# Designing a minibinder against an L-2-amino-thiazoline-4-carboxylic acid hydrolase

The target is L-2-amino-thiazoline-4-carboxylic acid hydrolase from Candidatus Thorarchaeota, or possibly one domain of it. The site is a mostly helical surface, with nonpolar side chains bordered by charged ones and a short loop.

Target sequence: MKDLDERDEELRELVTQIRAARSKPKKLKDLLEKYENEFGPEAEKRVLEIIAENTEKLWVSIAEERENNDIDGILDTLWKSFEQVGGEFTVERTGTSAQIHCTKCPMADTYIKIGKPEYGLIFHCSTDPHIVAGFNPEMEFRITKKLMSSDECCDHYYHLK

Starting binder, 63 residues in three helices: QEISLEKRAEELLSELKKLIKNAKKGKTVSKDEVIDAIVALYFYESDFDVDELFEAFKEAVRQ

Computed backbone of the complex, before any changes:
């Protein structure tokens, strides 16, 4: 059995490949089977750490390019792009908060279609709090429902004092 | 007439690659275009290393 520390570079590369394949169900399924076979459940904690690190780095860089990283900022970046890839949602906006009601997520559709929603929670949905941590560490984030978990919606909530 | 996620991803990825190519050639790239491209990586299938993408856009933004 290979030491997980010695395989860290290999795992990082596989995580990147899995996340890059989310629009290609057959390739995604093959990569997830490779992950199951070569790493298995004992690698999950390390996978989540790798994803968190990469996600936070990305959103720190995004935030550095903007002047104002408030509630409108997360709507104008993350949610604008999510709509462009086919996400469907509404927003209930106050002066200090935004409540999302998302009823269509193309990524959840993909993972559910291939029978792997649990991996969708790991490789996709786990990014949500790290997006916020990178974009604005003073912003509060909460989610209690996920389409990937067979809930009726995703209910992302953002608050900035 | 629903467009599949794969086709949407291919179209958006093609636009991203064109923007990266222009930035590497030293063409002026607006800050909004850079931000849209970087956020799109969250949703795209991509061959690019995240660190390489950040480096490609930092010079274009600092114009």
């Amino acid at each position: 059995m290979k030491d997980l520390d010695e395989r860290d570079e290999e795992l990082r590369e596989l995580v990147t490949q899995i996340r890059a394949a989310r629009s290609k169900p057959k390739k995604l399924k093959d990569l997830l089977e490779k992950y199951e076979n070569e790493f298995g459940p004992e690698a999950e904690k390390r996978v989540l750490e790798i994803i968190a690190e990469n996600t936070e780095k990305l959103w720190v860089s995004i935030a550095e390019e903007r002047e104002n990283n408030d509630i409108d900022g997360i709507l104008d970046t993350l949610w604008k792009s999510f709509e462009q890839v086919g996400g469907e949602f509404t927003v209930e906006r106050t002066g200090t908060s935004a409540q999302i009601h998302c009823t269509k997520c193309p990524m959840a559709d993909t993972y559910i279609k291939i029978g792997k929603p649990e991996y969708g929670l790991i490789f996709h949905c786990s990014t949500d709090p790290h997006i916020v941590a990178g974009f604005n560490p003073e912003m509060e984030f909460r989610i209690t429902k996920k389409l990937m978990s067979s809930d009726e919606c995703c209910d992302h909530y953002y608050h900035l004092k | 007439q629903e467009i599949s996620l794969e086709k949407r991803a291919e179209e958006l990825l093609s636009e991203l690659k064109k923007l990266i190519k222009n930035a590497k050639k030293g063409k002026t790239v607006s800050k909004d275009e850079v931000i849209d491209a970087i956020v799109a990586l969250y949703f795209y299938e991509s061959d690019f290393d995240v660190d390489e993408l950040f480096e490609a856009f930092k010079e274009a933004v600092r114009q």

All structures and effects on binding here are computed predictions, not measurements. Each design is made from, and compared with, the best so far, called the reference. Mutations are always in the binder, and target residues are marked as such.

## The central helix and its neighbors

Problem: What does A40I+Y44I+D47E+F54M do? In helix 2, A40 grazes target S81 and Y44 grazes target R19, A20 and R22. In helix 3, D47 has no steady partner and F54 rests on target S61.

Solution: Predicted binding is improved, and this design becomes the reference. I44 packs against target V85, E47 forms a salt bridge with target K27, I40 brushes target S81 and Q84, and M54 stays on target S61. The new packing and charge pairing may both help, but no mutation can be credited alone.

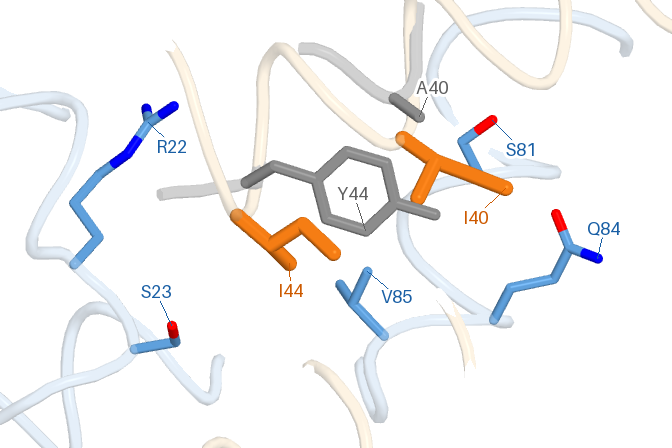
Y44I and A40I near target S81, Q84 and V85, with old side chains in gray, new ones in orange and target residues in blue. The close-ups each come from a single predicted structure, whose polar contacts are dashed; the text counts only contacts that most of the models share.

Problem: L5, in helix 1, lies against target S23 and P106. How does L5H fare?

Solution: Predicted binding is essentially unchanged, so the reference stays. Histidine keeps both contacts, suggesting that they do not require leucine.

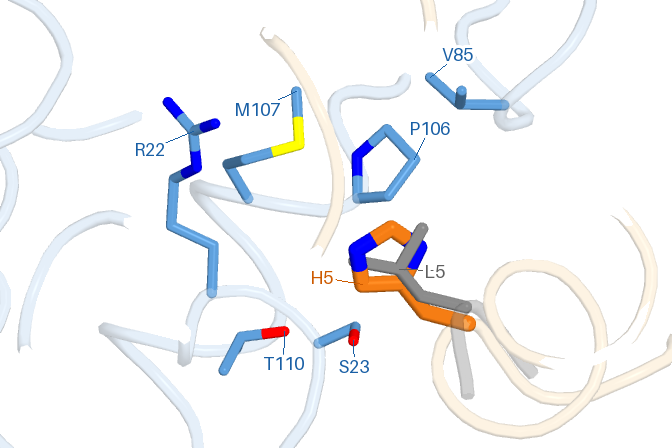
L5H beside target S23 and P106.

Problem: What follows from K31F+D36G+Y42L+D51E? K31 skims target E65, D36 pairs with target K80, and D51 has no steady contact. Y42 packs against target L58 and I131 and hydrogen bonds to target T127 and, through the backbone, R22.

Solution: This is a poorer predicted binder, and it cannot be placed reliably on the target. Losing a salt bridge, removing the tyrosine ring or putting flexible glycine in a helix could each contribute.

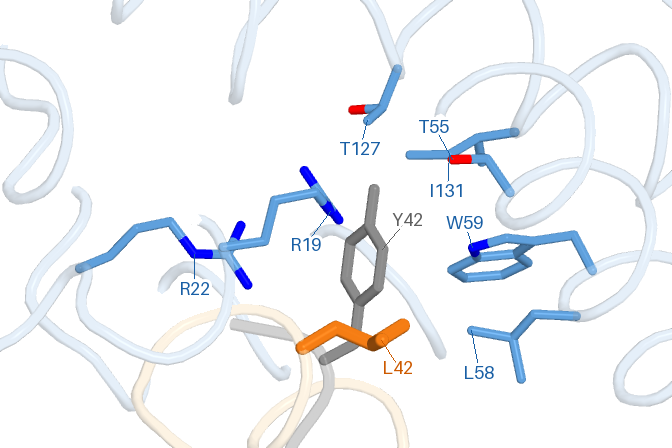
Y42L among target R22, L58, T127 and I131.

Problem: I35 touches target R66 and T77, V39 sits on target W59 and S81, E47 pairs with target K27, and M54 meets target S61. What is the effect of I35Q+V39I+E47W+M54R?

Solution: Predicted binding is reduced, and the binder's position becomes uncertain. Two nonpolar side chains turn polar and an acid is removed, but their effects cannot be separated.

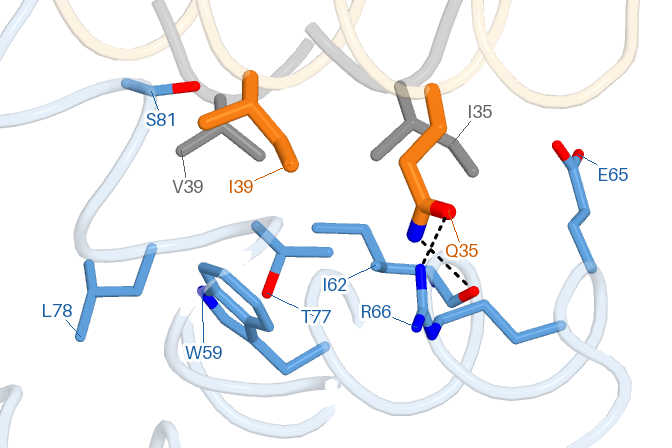
V39I and I35Q near target W59, R66, T77 and S81.

Problem: F43 nestles among target L78, S81, F82, V85, M107 and H124, with a backbone hydrogen bond to target R22. What happens with F43L?

Solution: The mutation is predicted to be harmless but brings no gain, and F43 stays. Leucine reaches only target S81, F82 and V85, so a smaller hydrophobic group apparently suffices.

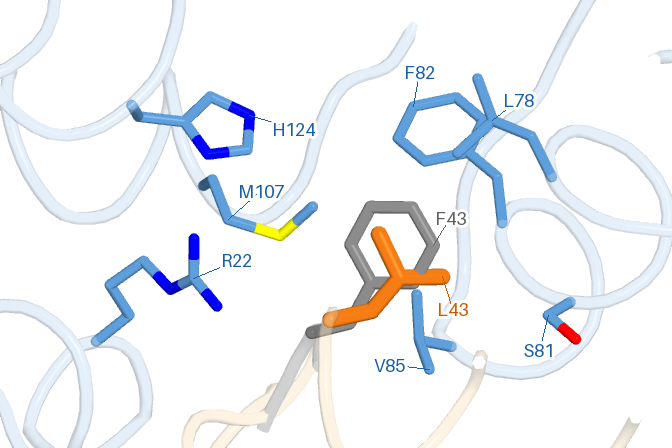
F43L among target L78, F82, V85 and M107.

## Helix 1 and the target loop

Problem: R8 lies against target Q84 and hydrogen bonds to its backbone. What does R8Y change?

Solution: Predicted binding is greatly improved, and R8Y joins the reference. Y8 only brushes target Q84, so its own contacts do not explain the gain. Elsewhere, E6 forms a salt bridge with target K24, and M54 packs against target I62 and E65. The whole binder may be settling differently.

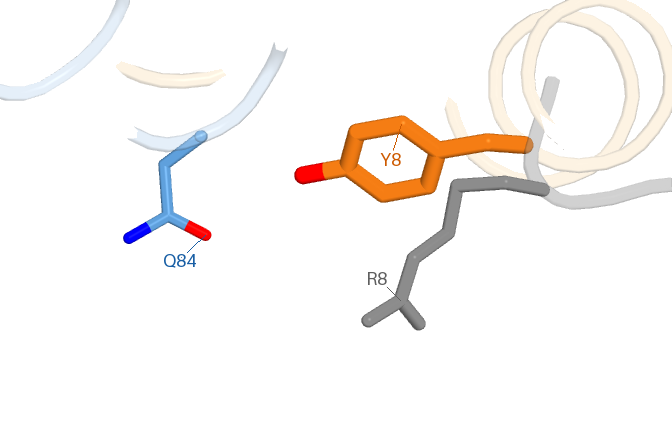
R8Y beside target Q84, with the old binder laid onto the new pose.

Problem: How does E2N+E6K+V39I+Y42Q compare? E2 has no steady partner, E6 pairs with target K24, V39 touches target W59 and S81, and Y42 lies on target L58 and I131.

Solution: It is a much poorer predicted binder. K6 puts positive charge near target K24. Q42 hydrogen bonds to target R19 and R22 but leaves I131, while I39 adds target I62 and T77. Repulsion and lost aromatic packing are plausible causes, though neither is isolated here.

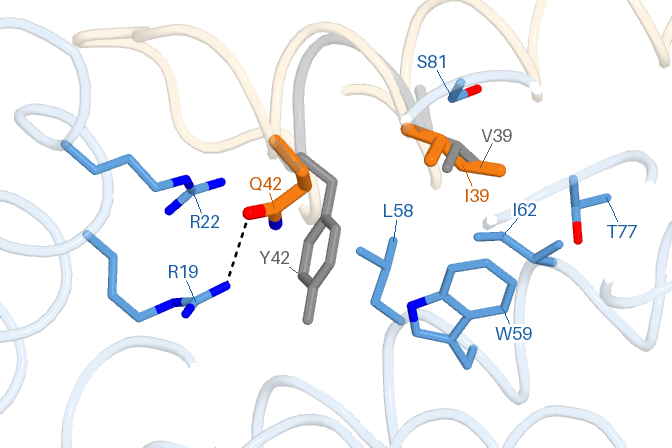
Y42Q and V39I near target R19, R22, L58 and W59.

Problem: L5 now rests only on target S23. What does the larger ring of L5F do?

Solution: Predicted binding drops sharply. F5 reaches target R22, S23, P106 and M107, but the salt bridges from E6 to target K24 and from K31 to target E65 disappear. In this reference, the ring may shift the binder at the expense of other contacts.

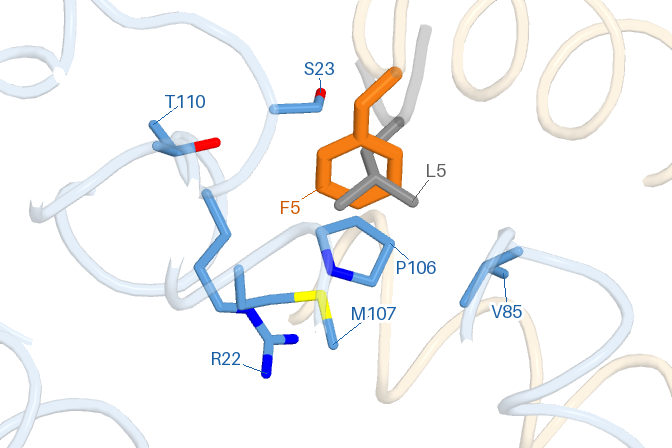
L5F near target R22, S23, P106 and M107, with the old binder laid onto the new pose.

## The polar border

Problem: E2 lacks a steady contact, E6 pairs with target K24, K31 pairs with target E65, and E55 hydrogen bonds to target S61. What comes of E2R+E6Q+K31R+E55R?

Solution: The set is predicted to be very harmful, and no dependable binding position emerges. Three acids are removed and two become basic, which may suit this lysine- and arginine-bearing site poorly.

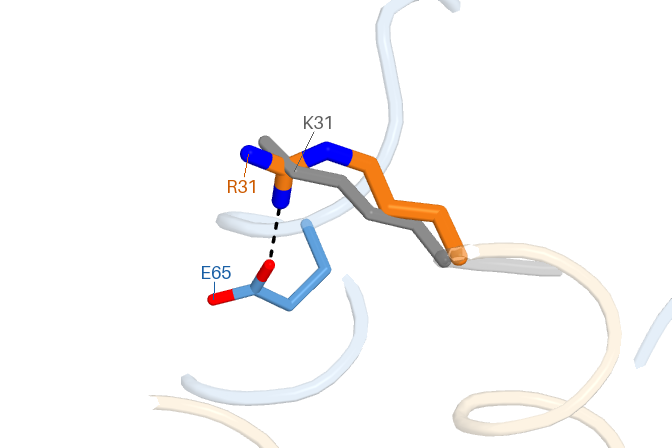
K31R beside target E65.

Problem: S46, in the loop between helices 2 and 3, sits against target A20. How does S46L fare?

Solution: Predicted binding is reduced. Despite its size, leucine hardly reaches target A20. A small polar residue may suit this turn better.

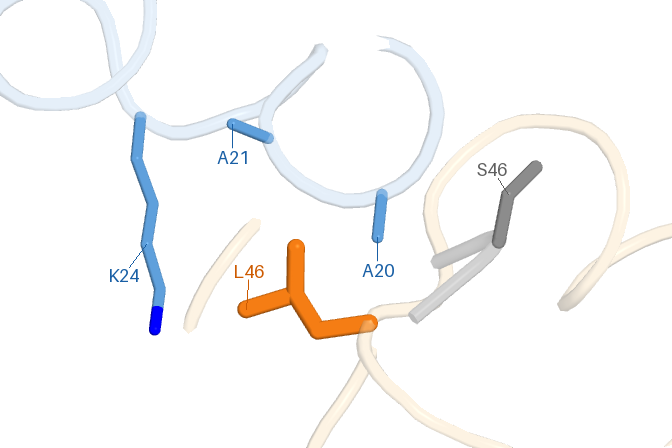
S46L near target A20, A21 and K24, with the old binder laid onto the new pose.

Problem: E2, near the start of helix 1, has no steady target contact. What does E2K do alone?

Solution: The result is a far poorer predicted binder, with no reliable placement. Direct contacts do not explain this. Target K24 is nearby, however, and charges act at a distance, so lysine may be repelled where glutamate is attracted.

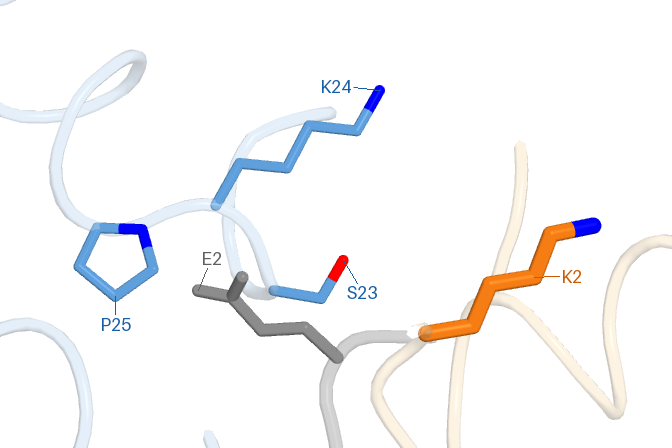
E2K near target S23, K24 and P25, with the variant laid onto the earlier design's pose.

Problem: E6 packs against target K24 and forms a salt bridge with it. What about E6K alone?

Solution: Predicted binding is strongly reduced. K6 finds no steady partner, probably because an attractive pair has become two like charges. This mutation could by itself account for the loss with E2N+E6K+V39I+Y42Q.

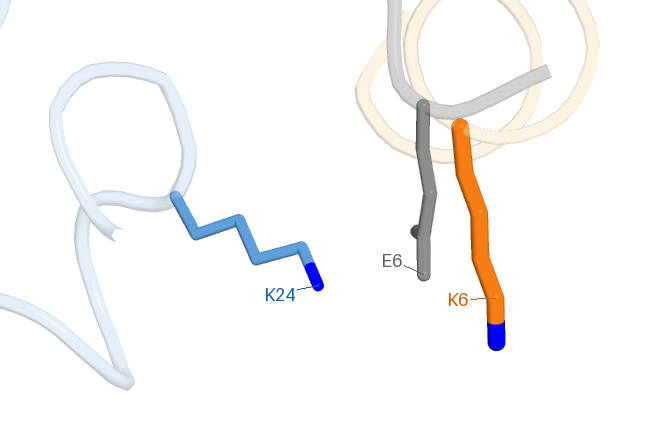
E6K beside target K24.

## Helix 3 and the rest of the binding face

Problem: In the current reference, D51 lies against target L58. What is the effect of D51L?

Solution: The mutation is predicted to be helpful and is carried forward. L51 packs against target K57 and L58, and binder K58 gains a hydrogen bond to the backbone of target S61. Leucine likely suits the neighboring leucine and the lysine's hydrocarbon stem better than a carboxylate does.

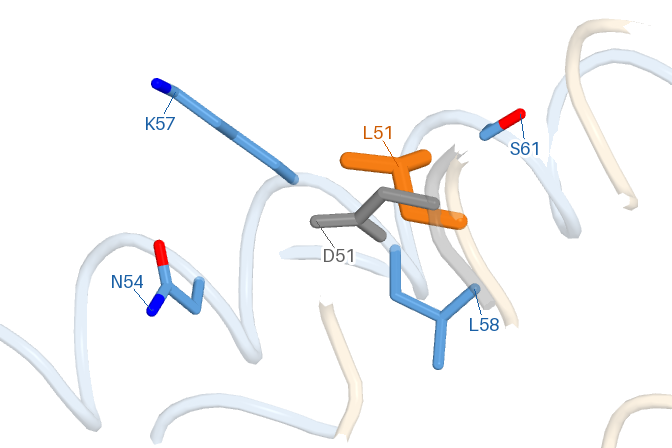
D51L near target K57, L58 and S61.

Problem: E47 now touches target R19 and N54, forming a salt bridge with the arginine. What happens with the similarly shaped but neutral E47Q?

Solution: This design is a poorer predicted binder. Q47 leaves both partners and only grazes target K24. Since the shape changes so little, the negative charge is probably what matters.

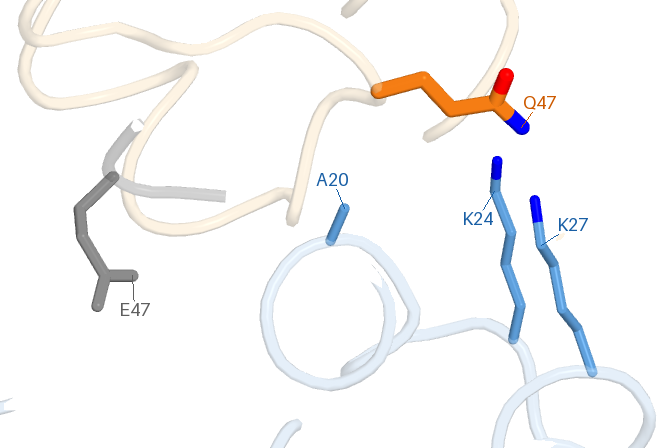
E47Q near target A20, K24 and K27, with the old binder laid onto the new pose.

Problem: L5 still rests on target S23. How does L5F behave now that the reference carries D51L?

Solution: Predicted binding is about the same, and L5 stays. F5 touches target S23 and V85, and this time no salt bridge is lost. The ring's effect seems to depend on the rest of the binder, though neither setting shows a gain.

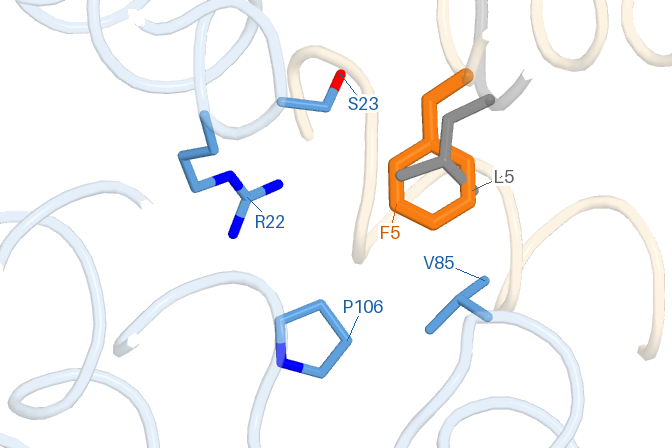
L5F beside target S23 and V85.

Problem: Y42 packs against target L58 and I131 and hydrogen bonds to target T127. What does Y42L do by itself?

Solution: Predicted binding falls steeply. L42 touches target L58 and W59 and makes a backbone hydrogen bond to target R22, but loses I131 and T127. Tyrosine's reach and hydroxyl probably both count, consistent with the poorer predictions for the combinations containing Y42L or Y42Q.

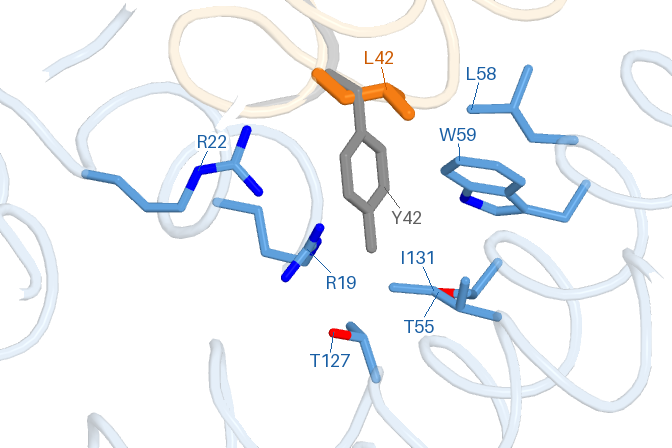
Y42L among target L58, W59, T127 and I131.

Problem: Binder K58 hydrogen bonds to target S61, pairs with target E64 and lies against target E65. What follows from K58E?

Solution: The reversal is predicted to be harmful. E58 keeps a hydrogen bond to target S61 but brings negative charge close to both glutamates. Repulsion in place of a salt bridge is the likely cause.

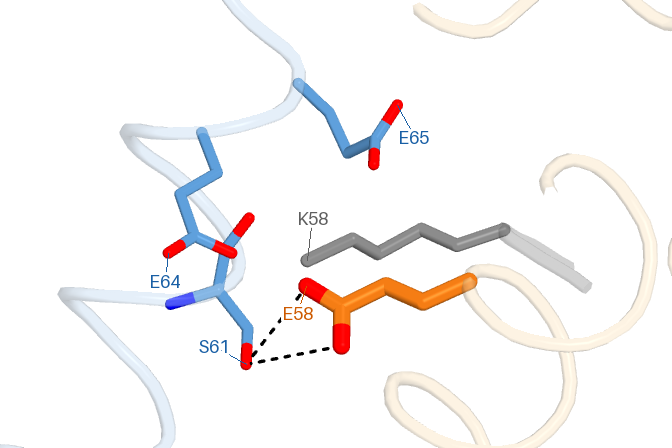
K58E facing target S61, E64 and E65.

Problem: M54 packs against target E65. How does M54R fare alone?

Solution: It gives a much poorer predicted binder. R54 rests on target S61 and forms no salt bridge with E65, while distant E6 loses its pairing with target K24. A charged group may fit badly beside target I62 and shift the binder, but the contacts leave the cause uncertain.

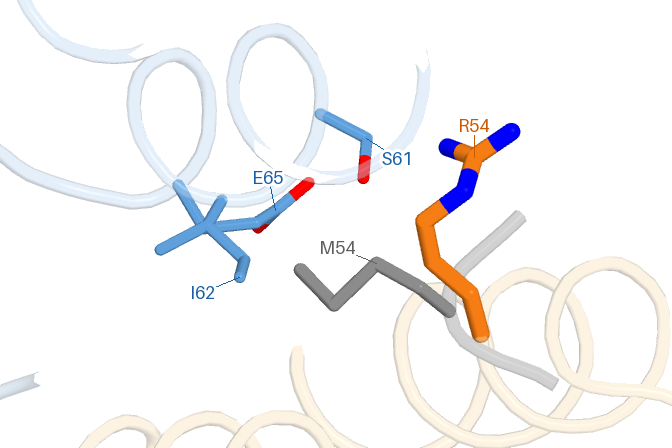
M54R near target S61, I62 and E65.

## The complete interface

The best design carries R8Y+A40I+Y44I+D47E+D51L+F54M. It is a far better predicted binder than the starting design, and its interface is modelled with confidence.

Final sequence: QEISLEKYAEELLSELKKLIKNAKKGKTVSKDEVIDAIVILYFIESEFDVLELMEAFKEAVRQ

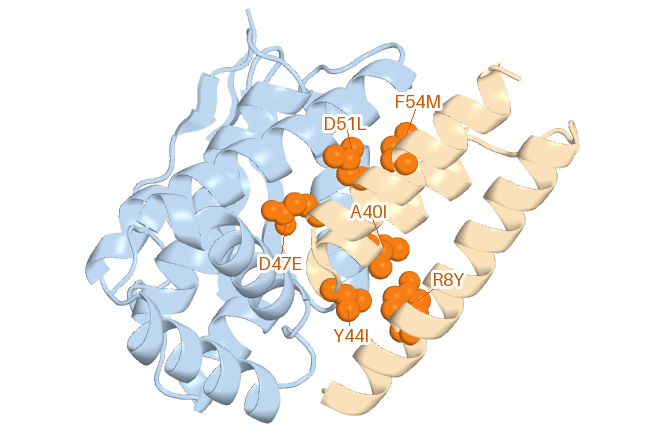
The final complex, with the target in pale blue, the binder in pale orange and side chains that differ from the start as orange spheres.

The predictions favor a hydrophobic center on helix 2. Y42 spans target L58 and I131 and hydrogen bonds to target T127, and leucine is a poor substitute. Position 43 accepts phenylalanine or leucine against target F82 and V85. I38, V39, I40 and I44 complete this surface, though none is tested alone. On helix 3, the predictions prefer leucine to aspartate at 51 and methionine to arginine at 54. They also favor tyrosine over arginine at 8, for reasons the contacts leave unclear.

Around the center, they favor charges matched to their local surroundings: acids at 2 and 6 near target K24, an acid at 47 near target R19, and lysine at 58 beside target E64 and E65. K31 and D36 pair with target E65 and K80, but their separate contributions are unknown.

The changes to avoid, on these predictions, are reversing the charges at 2, 6 or 58, neutralizing 47, removing the ring at 42, and placing leucine at 46 or arginine at 54. Phenylalanine at 5 adds contacts but no predicted benefit, so each mutation is best judged by its effect on the whole interface.